# Design review: a minibinder against the ribonuclease P protein component

The target is the ribonuclease P protein component from Gammaproteobacteria.

Target sequence: MTEANTETPSSHRFRHPSRIPDKASFGRVFKQANRSRDKMFTILYRDNRSNKARLGLAVSKKNCRKATGRNRLKRIIRESFRDEQGHLSGIDIVVLNQPAATNANNKALFLSLKKHWQHCSDQTPKTAG

Starting binder sequence: EESEEEDVIVGGVYLQINDDISIGVQKNKKGKLFFVEFSDDDSYDEIAEELLNFLEAKDFKKFFKLAKKLGVKDPKEFEEFKKELLKLSQ

All structures and binding effects described here are computed, not measured.

## The binder's second helix

The first mutant, Glu49Leu, replaces a binder glutamate that forms salt bridges with target Arg70 and Lys74. The substitution is predicted to be tolerated, and the starting design remains the running best. Leucine finds no lasting partner and the binder docks differently, so the contacts do not explain why losing the bridges costs so little.

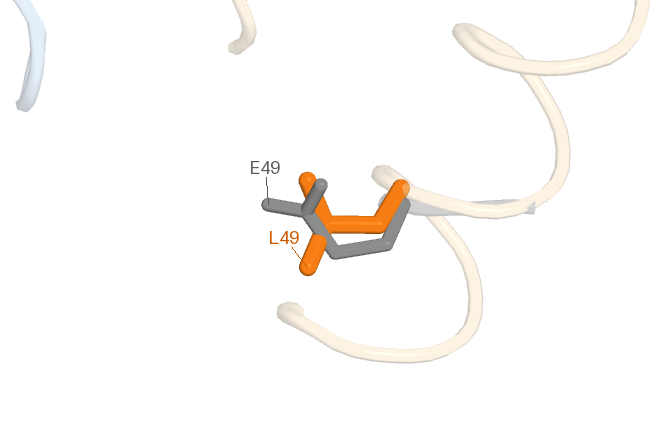
Glu49Leu, with the old binder laid onto the new pose, the old side chain gray and the new one orange; target residues, blue elsewhere, are too distant to draw. Here and below, any dashes link polar atoms that lie close in one sampled model; only those that persist from model to model count as bonds in the text.

Leu52Ala+Glu56Arg changes a leucine with no persistent target contact and a glutamate paired with target Lys61. Computed binding goes down sharply. No reliable docking emerges. Arginine may repel the lysine and alanine may loosen the helix's packing, but their effects cannot be separated.

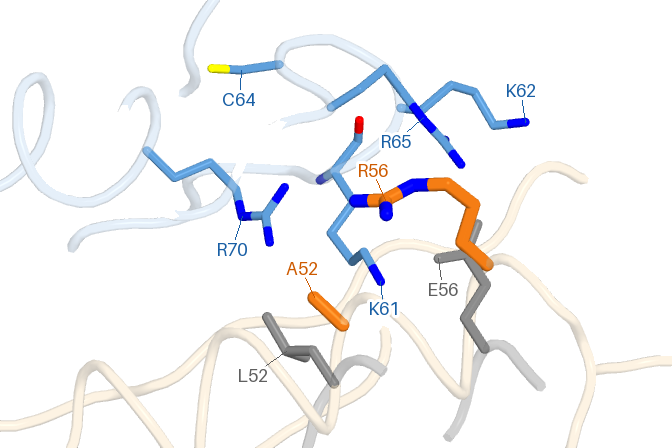
Leu52Ala+Glu56Arg laid onto the earlier pose, with target Lys61, Lys62, Cys64, Arg65 and Arg70.

Leu33Gln+Glu56Gln neutralizes that same glutamate and alters a strand leucine that has no regular target partner. The pair is predicted to diminish binding. The binder's placement is again uncertain, perhaps from lost charge attraction or from a polar residue unsettling the fold.

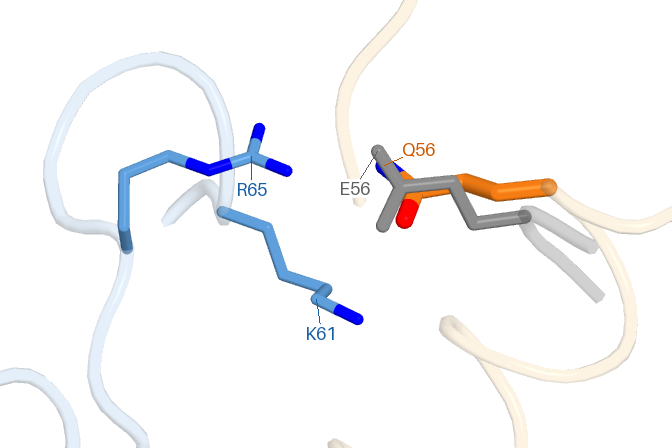
Glu56Gln laid onto the earlier pose, with target Lys61 and Arg65.

## The binder's strands and the target's phenylalanines

Gln26Leu replaces a polar residue on the binder's second strand that rests against target Phe30. Computed binding goes up markedly, and this mutant becomes the running best. Leucine lies against both Phe26 and Phe30 of the target, and its hydrocarbon probably suits these rings better than an amide does. Elsewhere, binder Tyr14 meets target Asp22 and binder Asp41 gains a backbone hydrogen bond to target Arg78, while binder Glu56 loses its salt bridge.

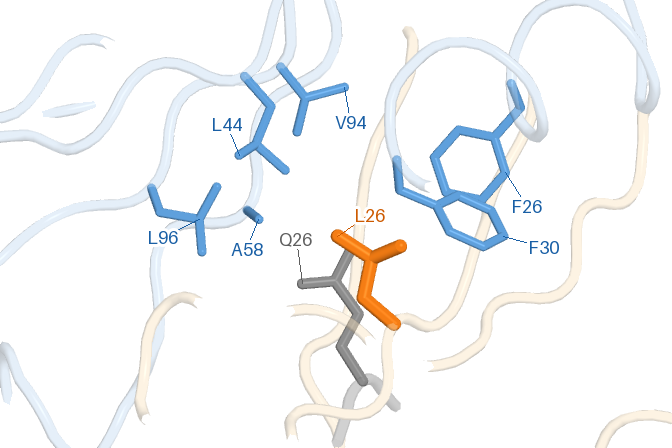
Gln26Leu among target Phe26, Phe30, Leu44, Ala58, Val94 and Leu96.

With Leu26 carried forward, Val8Glu+Phe38Val changes a valine that grazes target Arg35 and a phenylalanine nestled among target Arg19, Ile20, Phe26 and Gly56. The combination is predicted to be highly damaging. Binder Glu8 holds no contact, and Val38 retains only target Arg19. Removing the large ring probably leaves a gap, although the glutamate may also contribute.

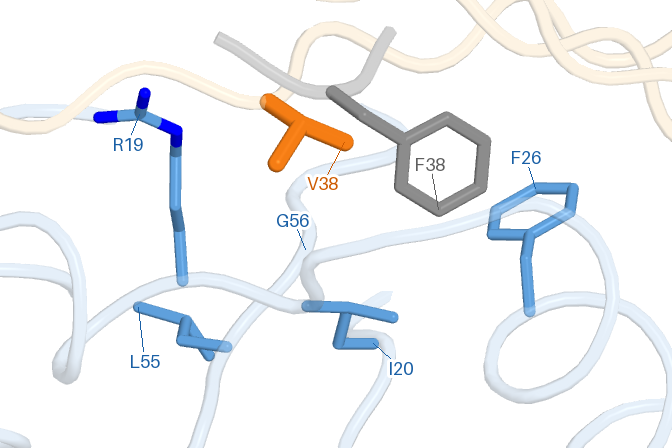
Phe38Val with target Arg19, Ile20, Phe26, Leu55 and Gly56.

Val36Lys+Ser39Asp replaces a valine touching target Phe26 and Gly56 and a serine hydrogen-bonded to target Arg78. A steep fall in computed binding follows. The mutant has no dependable bound arrangement. Burying lysine's charge against a nonpolar surface is a plausible cause, but the aspartate cannot be ruled out.

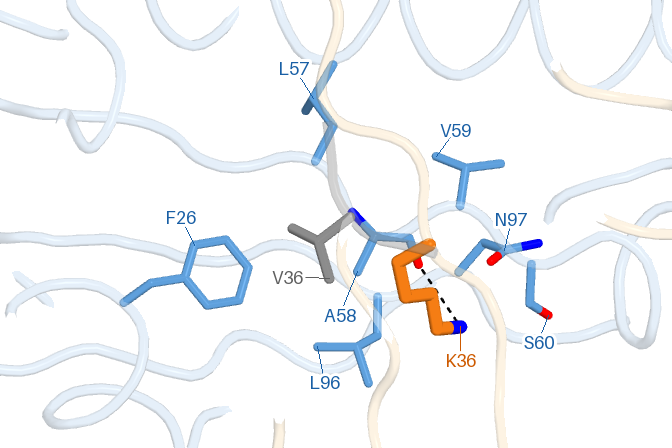
Val36Lys near target Phe26, Leu57, Ala58, Val59 and Leu96.

Val13Leu enlarges a first-strand residue that only brushes target Phe26. It is predicted to diminish binding. Leucine makes the same marginal contact, while binder Asp41, Glu49 and Glu84 lose their respective links to target Arg78, Ala67 and Lys23. The effect may be indirect, since valine generally suits a strand better than leucine.

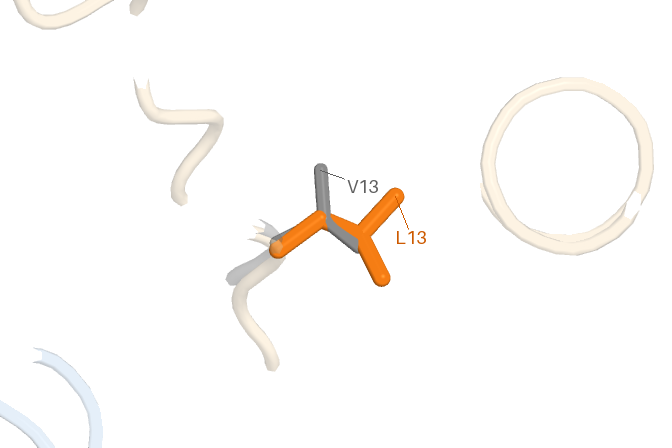
Val13Leu, with no target residue near enough to draw.

## The binder's acidic stretch and its sheet

Asp40Lys reverses the charge of a loop residue bridged to target Arg19. Computed binding is essentially unchanged, and the substitution is not kept. Lysine has no stable partner, and binder Asp19 and Phe38 also let go of that arginine. New packing of binder Ile9, Phe34 and Glu37 against target Leu44, Leu96 and Leu57, respectively, may compensate.

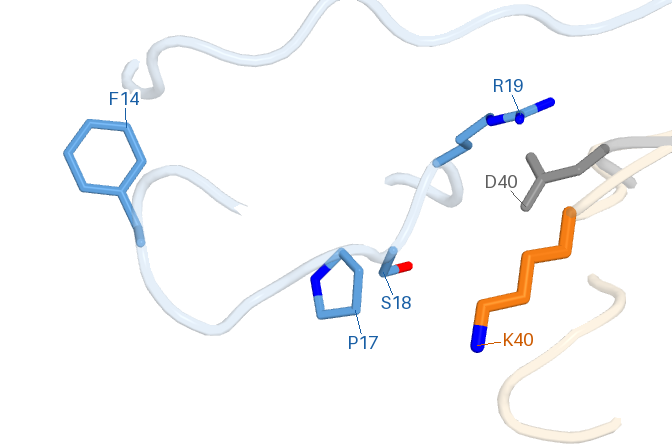
Asp40Lys beside target Phe14, Pro17, Ser18 and Arg19.

Asp45Glu lengthens a helix residue that touches target Asn71 and forms salt bridges with target Lys74 and Arg78. The change is predicted to be severely damaging. Glutamate keeps the asparagine contact but neither bridge, and binder Asp41 and Glu56 lose contacts with target Arg78 and Lys61. In this sequence the longer side chain may fit poorly, though the lost bridges need not explain the whole drop.

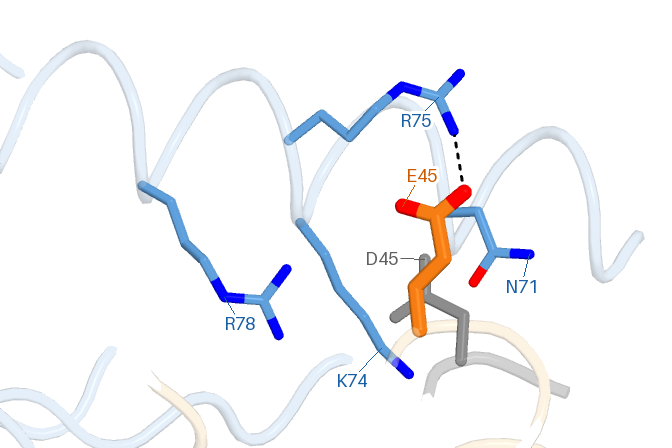
Asp45Glu with target Asn71, Lys74, Arg75 and Arg78.

Glu4Asp+Gly12Pro alters two lightly engaged residues, the glutamate near target Arg37 and the glycine near target Phe26 and Phe30. Computed binding goes down a long way. Binder Asp4 skims target Gln98 and Pro12 presses on both rings, but the pose shifts, separating binder Ile9 from target Phe30 and binder Tyr14 from target Ile20 and Pro21. Proline may distort the strand, though its effect is not isolated.

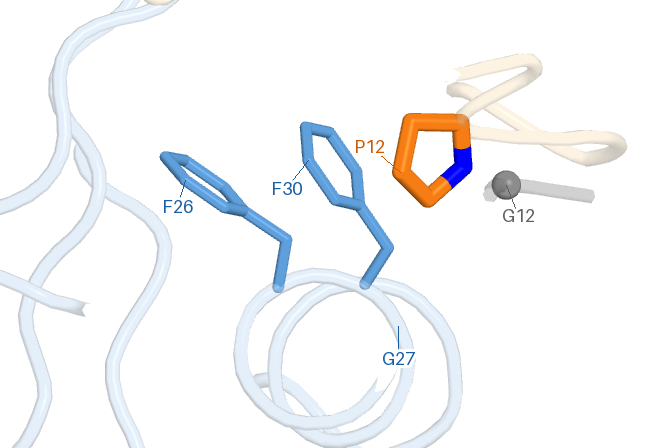
Gly12Pro beside target Phe26, Gly27 and Phe30.

Asp45Arg puts a positive charge in place of the aspartate paired with target Lys74 and Arg78. This is predicted to be damaging. In a shifted pose, arginine still touches target Asn71 but lacks the bridges and sits near target Arg75. Repulsion is a likely cost, yet charge cannot explain why glutamate fares worse.

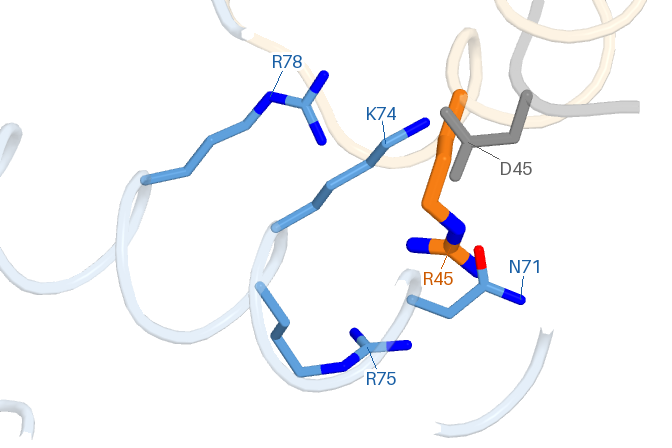
Asp45Arg with target Asn71, Lys74, Arg75 and Arg78.

Asp40Tyr exchanges the aspartate bridged to target Arg19 for an aromatic residue. It is predicted to be tolerated, leaving the running best as it is. Tyrosine leans on target Phe14 and makes a backbone hydrogen bond to target Arg82, while binder Tyr14 loses contacts with target Ile20 and Asp22. As with lysine, gains and losses seem to balance.

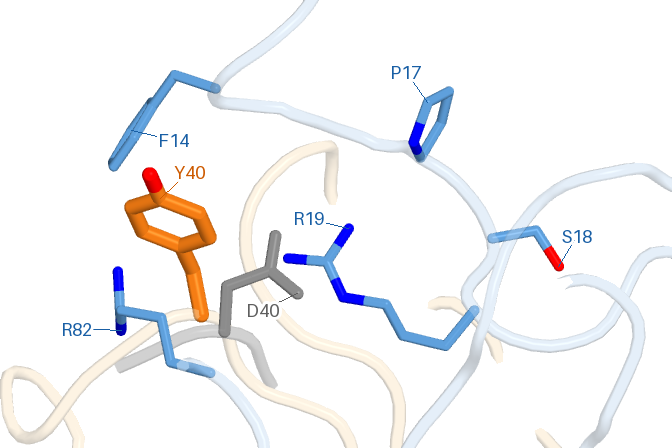
Asp40Tyr with target Phe14, Pro17, Ser18, Arg19 and Arg82.

Val13Trp+Val36Ile enlarges two valines, the first at the fringe of target Phe26 and the second seated on target Phe26 and Gly56. Together they are predicted to diminish binding greatly. Tryptophan reaches target Lys23, and isoleucine touches target Gly56, Leu57 and Val94, so neither retains the phenylalanine. Extra bulk at either site may alter how the sheet sits.

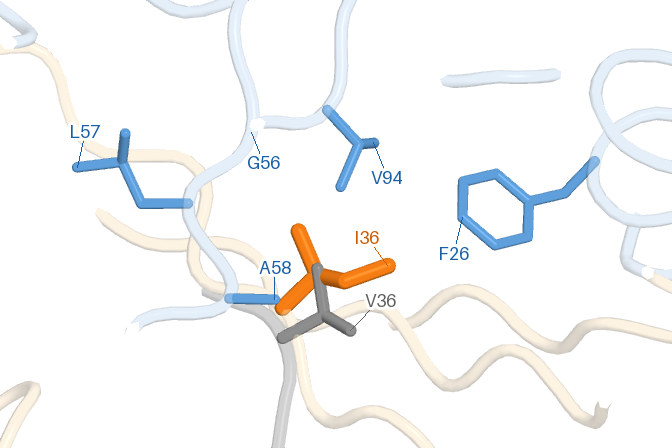
Val36Ile among target Phe26, Gly56, Leu57, Ala58 and Val94.

## The polar rim and the central patch

Lys32Arg+Ser39Ala changes a lysine that just reaches target Lys62 and the serine hydrogen-bonded to target Arg78. The pair is predicted to boost binding, and both substitutions join Leu26 in the running best. Arginine lies against target Lys62 despite their like charges, and alanine engages target Arg78 through a backbone hydrogen bond. The serine hydroxyl thus appears dispensable, but neither substitution can take sole credit.

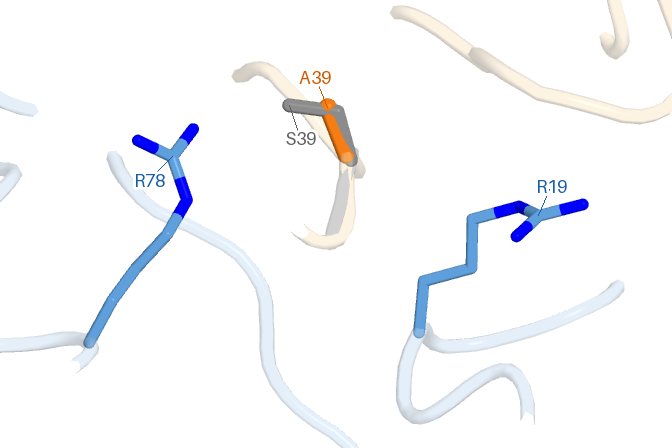
Ser39Ala with target Arg19 and Arg78.

In Asp7Arg+Tyr14Thr, the original aspartate bridges target Arg35 and Arg37 and hydrogen-bonds to target Thr42. The tyrosine bonds to the target backbone from Ile20 to Asp22 and lies along target Pro21, Asp22, Lys23 and Phe26. Computed binding goes down heavily. Arginine touches target Arg35 but brings like charge near target Arg37, and threonine keeps only target Lys23 and Phe26. Repulsion and lost hydrogen bonds could both be responsible.

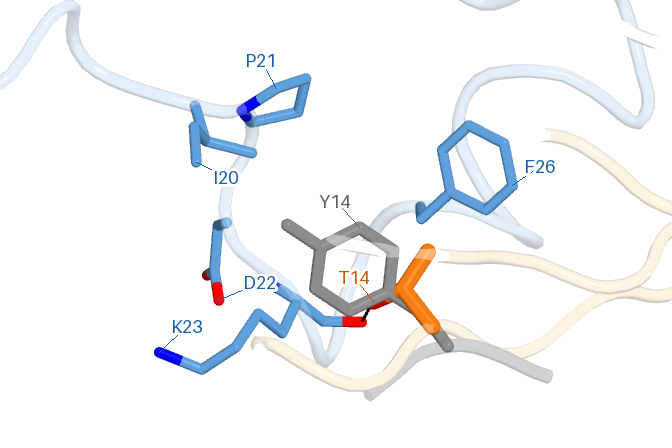
Tyr14Thr alongside target Ile20, Pro21, Asp22, Lys23 and Phe26.

Leu26Thr replaces the leucine spanning target Phe26 and Phe30. The substitution is predicted to be damaging. Threonine still touches both rings, while binder Glu4 and Asp7 lose contacts with target Arg37 and Thr42. Since glutamine also trails leucine, nonpolar coverage probably matters more here than merely reaching the rings.

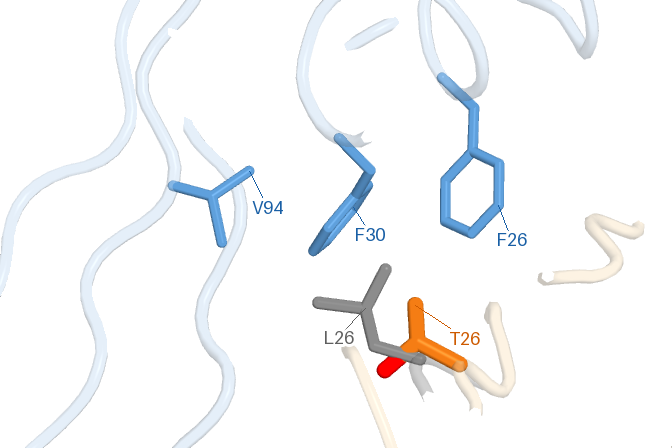
Leu26Thr with target Phe26, Phe30 and Val94.

Asp45Glu returns, now alongside binder Arg32 and Ala39, again replacing the aspartate that touches target Asn71 and bridges target Lys74 and Arg78. Computed binding stays about level, and the aspartate is retained. Glutamate again lacks both bridges, but it hydrogen-bonds to target Asn71 while binder Glu49 picks up target Lys74. These contacts may offset the loss, suggesting that this substitution's cost depends on the surrounding sequence.

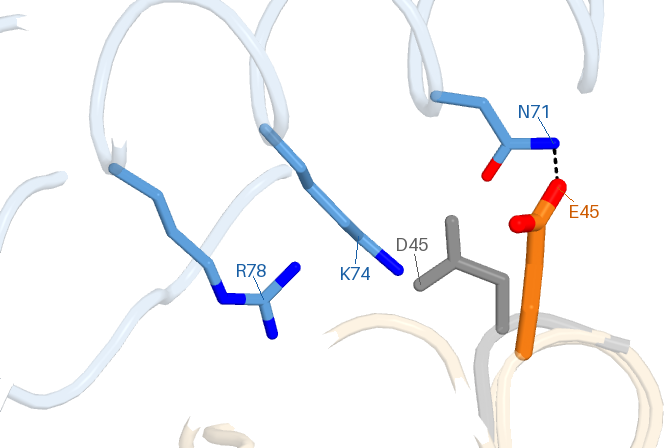
Asp45Glu with target Asn71, Lys74 and Arg78.

## The whole interface

The best design overall carries Gln26Leu+Lys32Arg+Ser39Ala, and its computed binding is far better than that of the starting design.

Final binder sequence: EESEEEDVIVGGVYLQINDDISIGVLKNKKGRLFFVEFADDDSYDEIAEELLNFLEAKDFKKFFKLAKKLGVKDPKEFEEFKKELLKLSQ

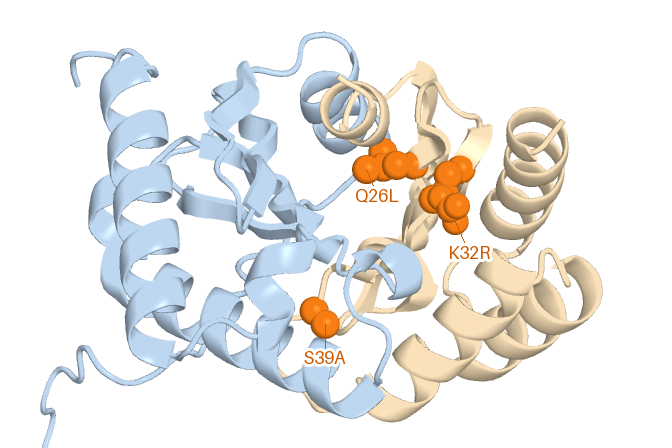
The final complex, with the target pale blue, the binder pale orange and side chains that differ from the start as orange spheres.

The predictions favor a nonpolar sheet face over target Phe26 and Phe30. Leucine at binder position 26 has the clearest support, outperforming glutamine and threonine. Paired substitutions suggest, less directly, keeping the binder's compact Val36, aromatic Phe38 and Tyr14, whose ring and hydroxyl allow both packing and hydrogen bonding.

Around this patch, the models favor acidic side chains facing the basic target: binder Asp7 toward target Arg35 and Arg37, and binder Glu37 and Asp45 toward target Lys74 and Arg78. Binder Glu56 is worth retaining near target Lys61, though it is only changed in pairs. Binder Arg32 and Ala39 are favored together, while position 40 accepts varied side chains and position 49 tolerates leucine in the starting design.

The predictions argue against polar residues at binder position 26, extra bulk at 13 and positive charge at 45. With less certainty, they also discourage proline at 12, a small residue at 38 and positive charge at 7, 36 or 56.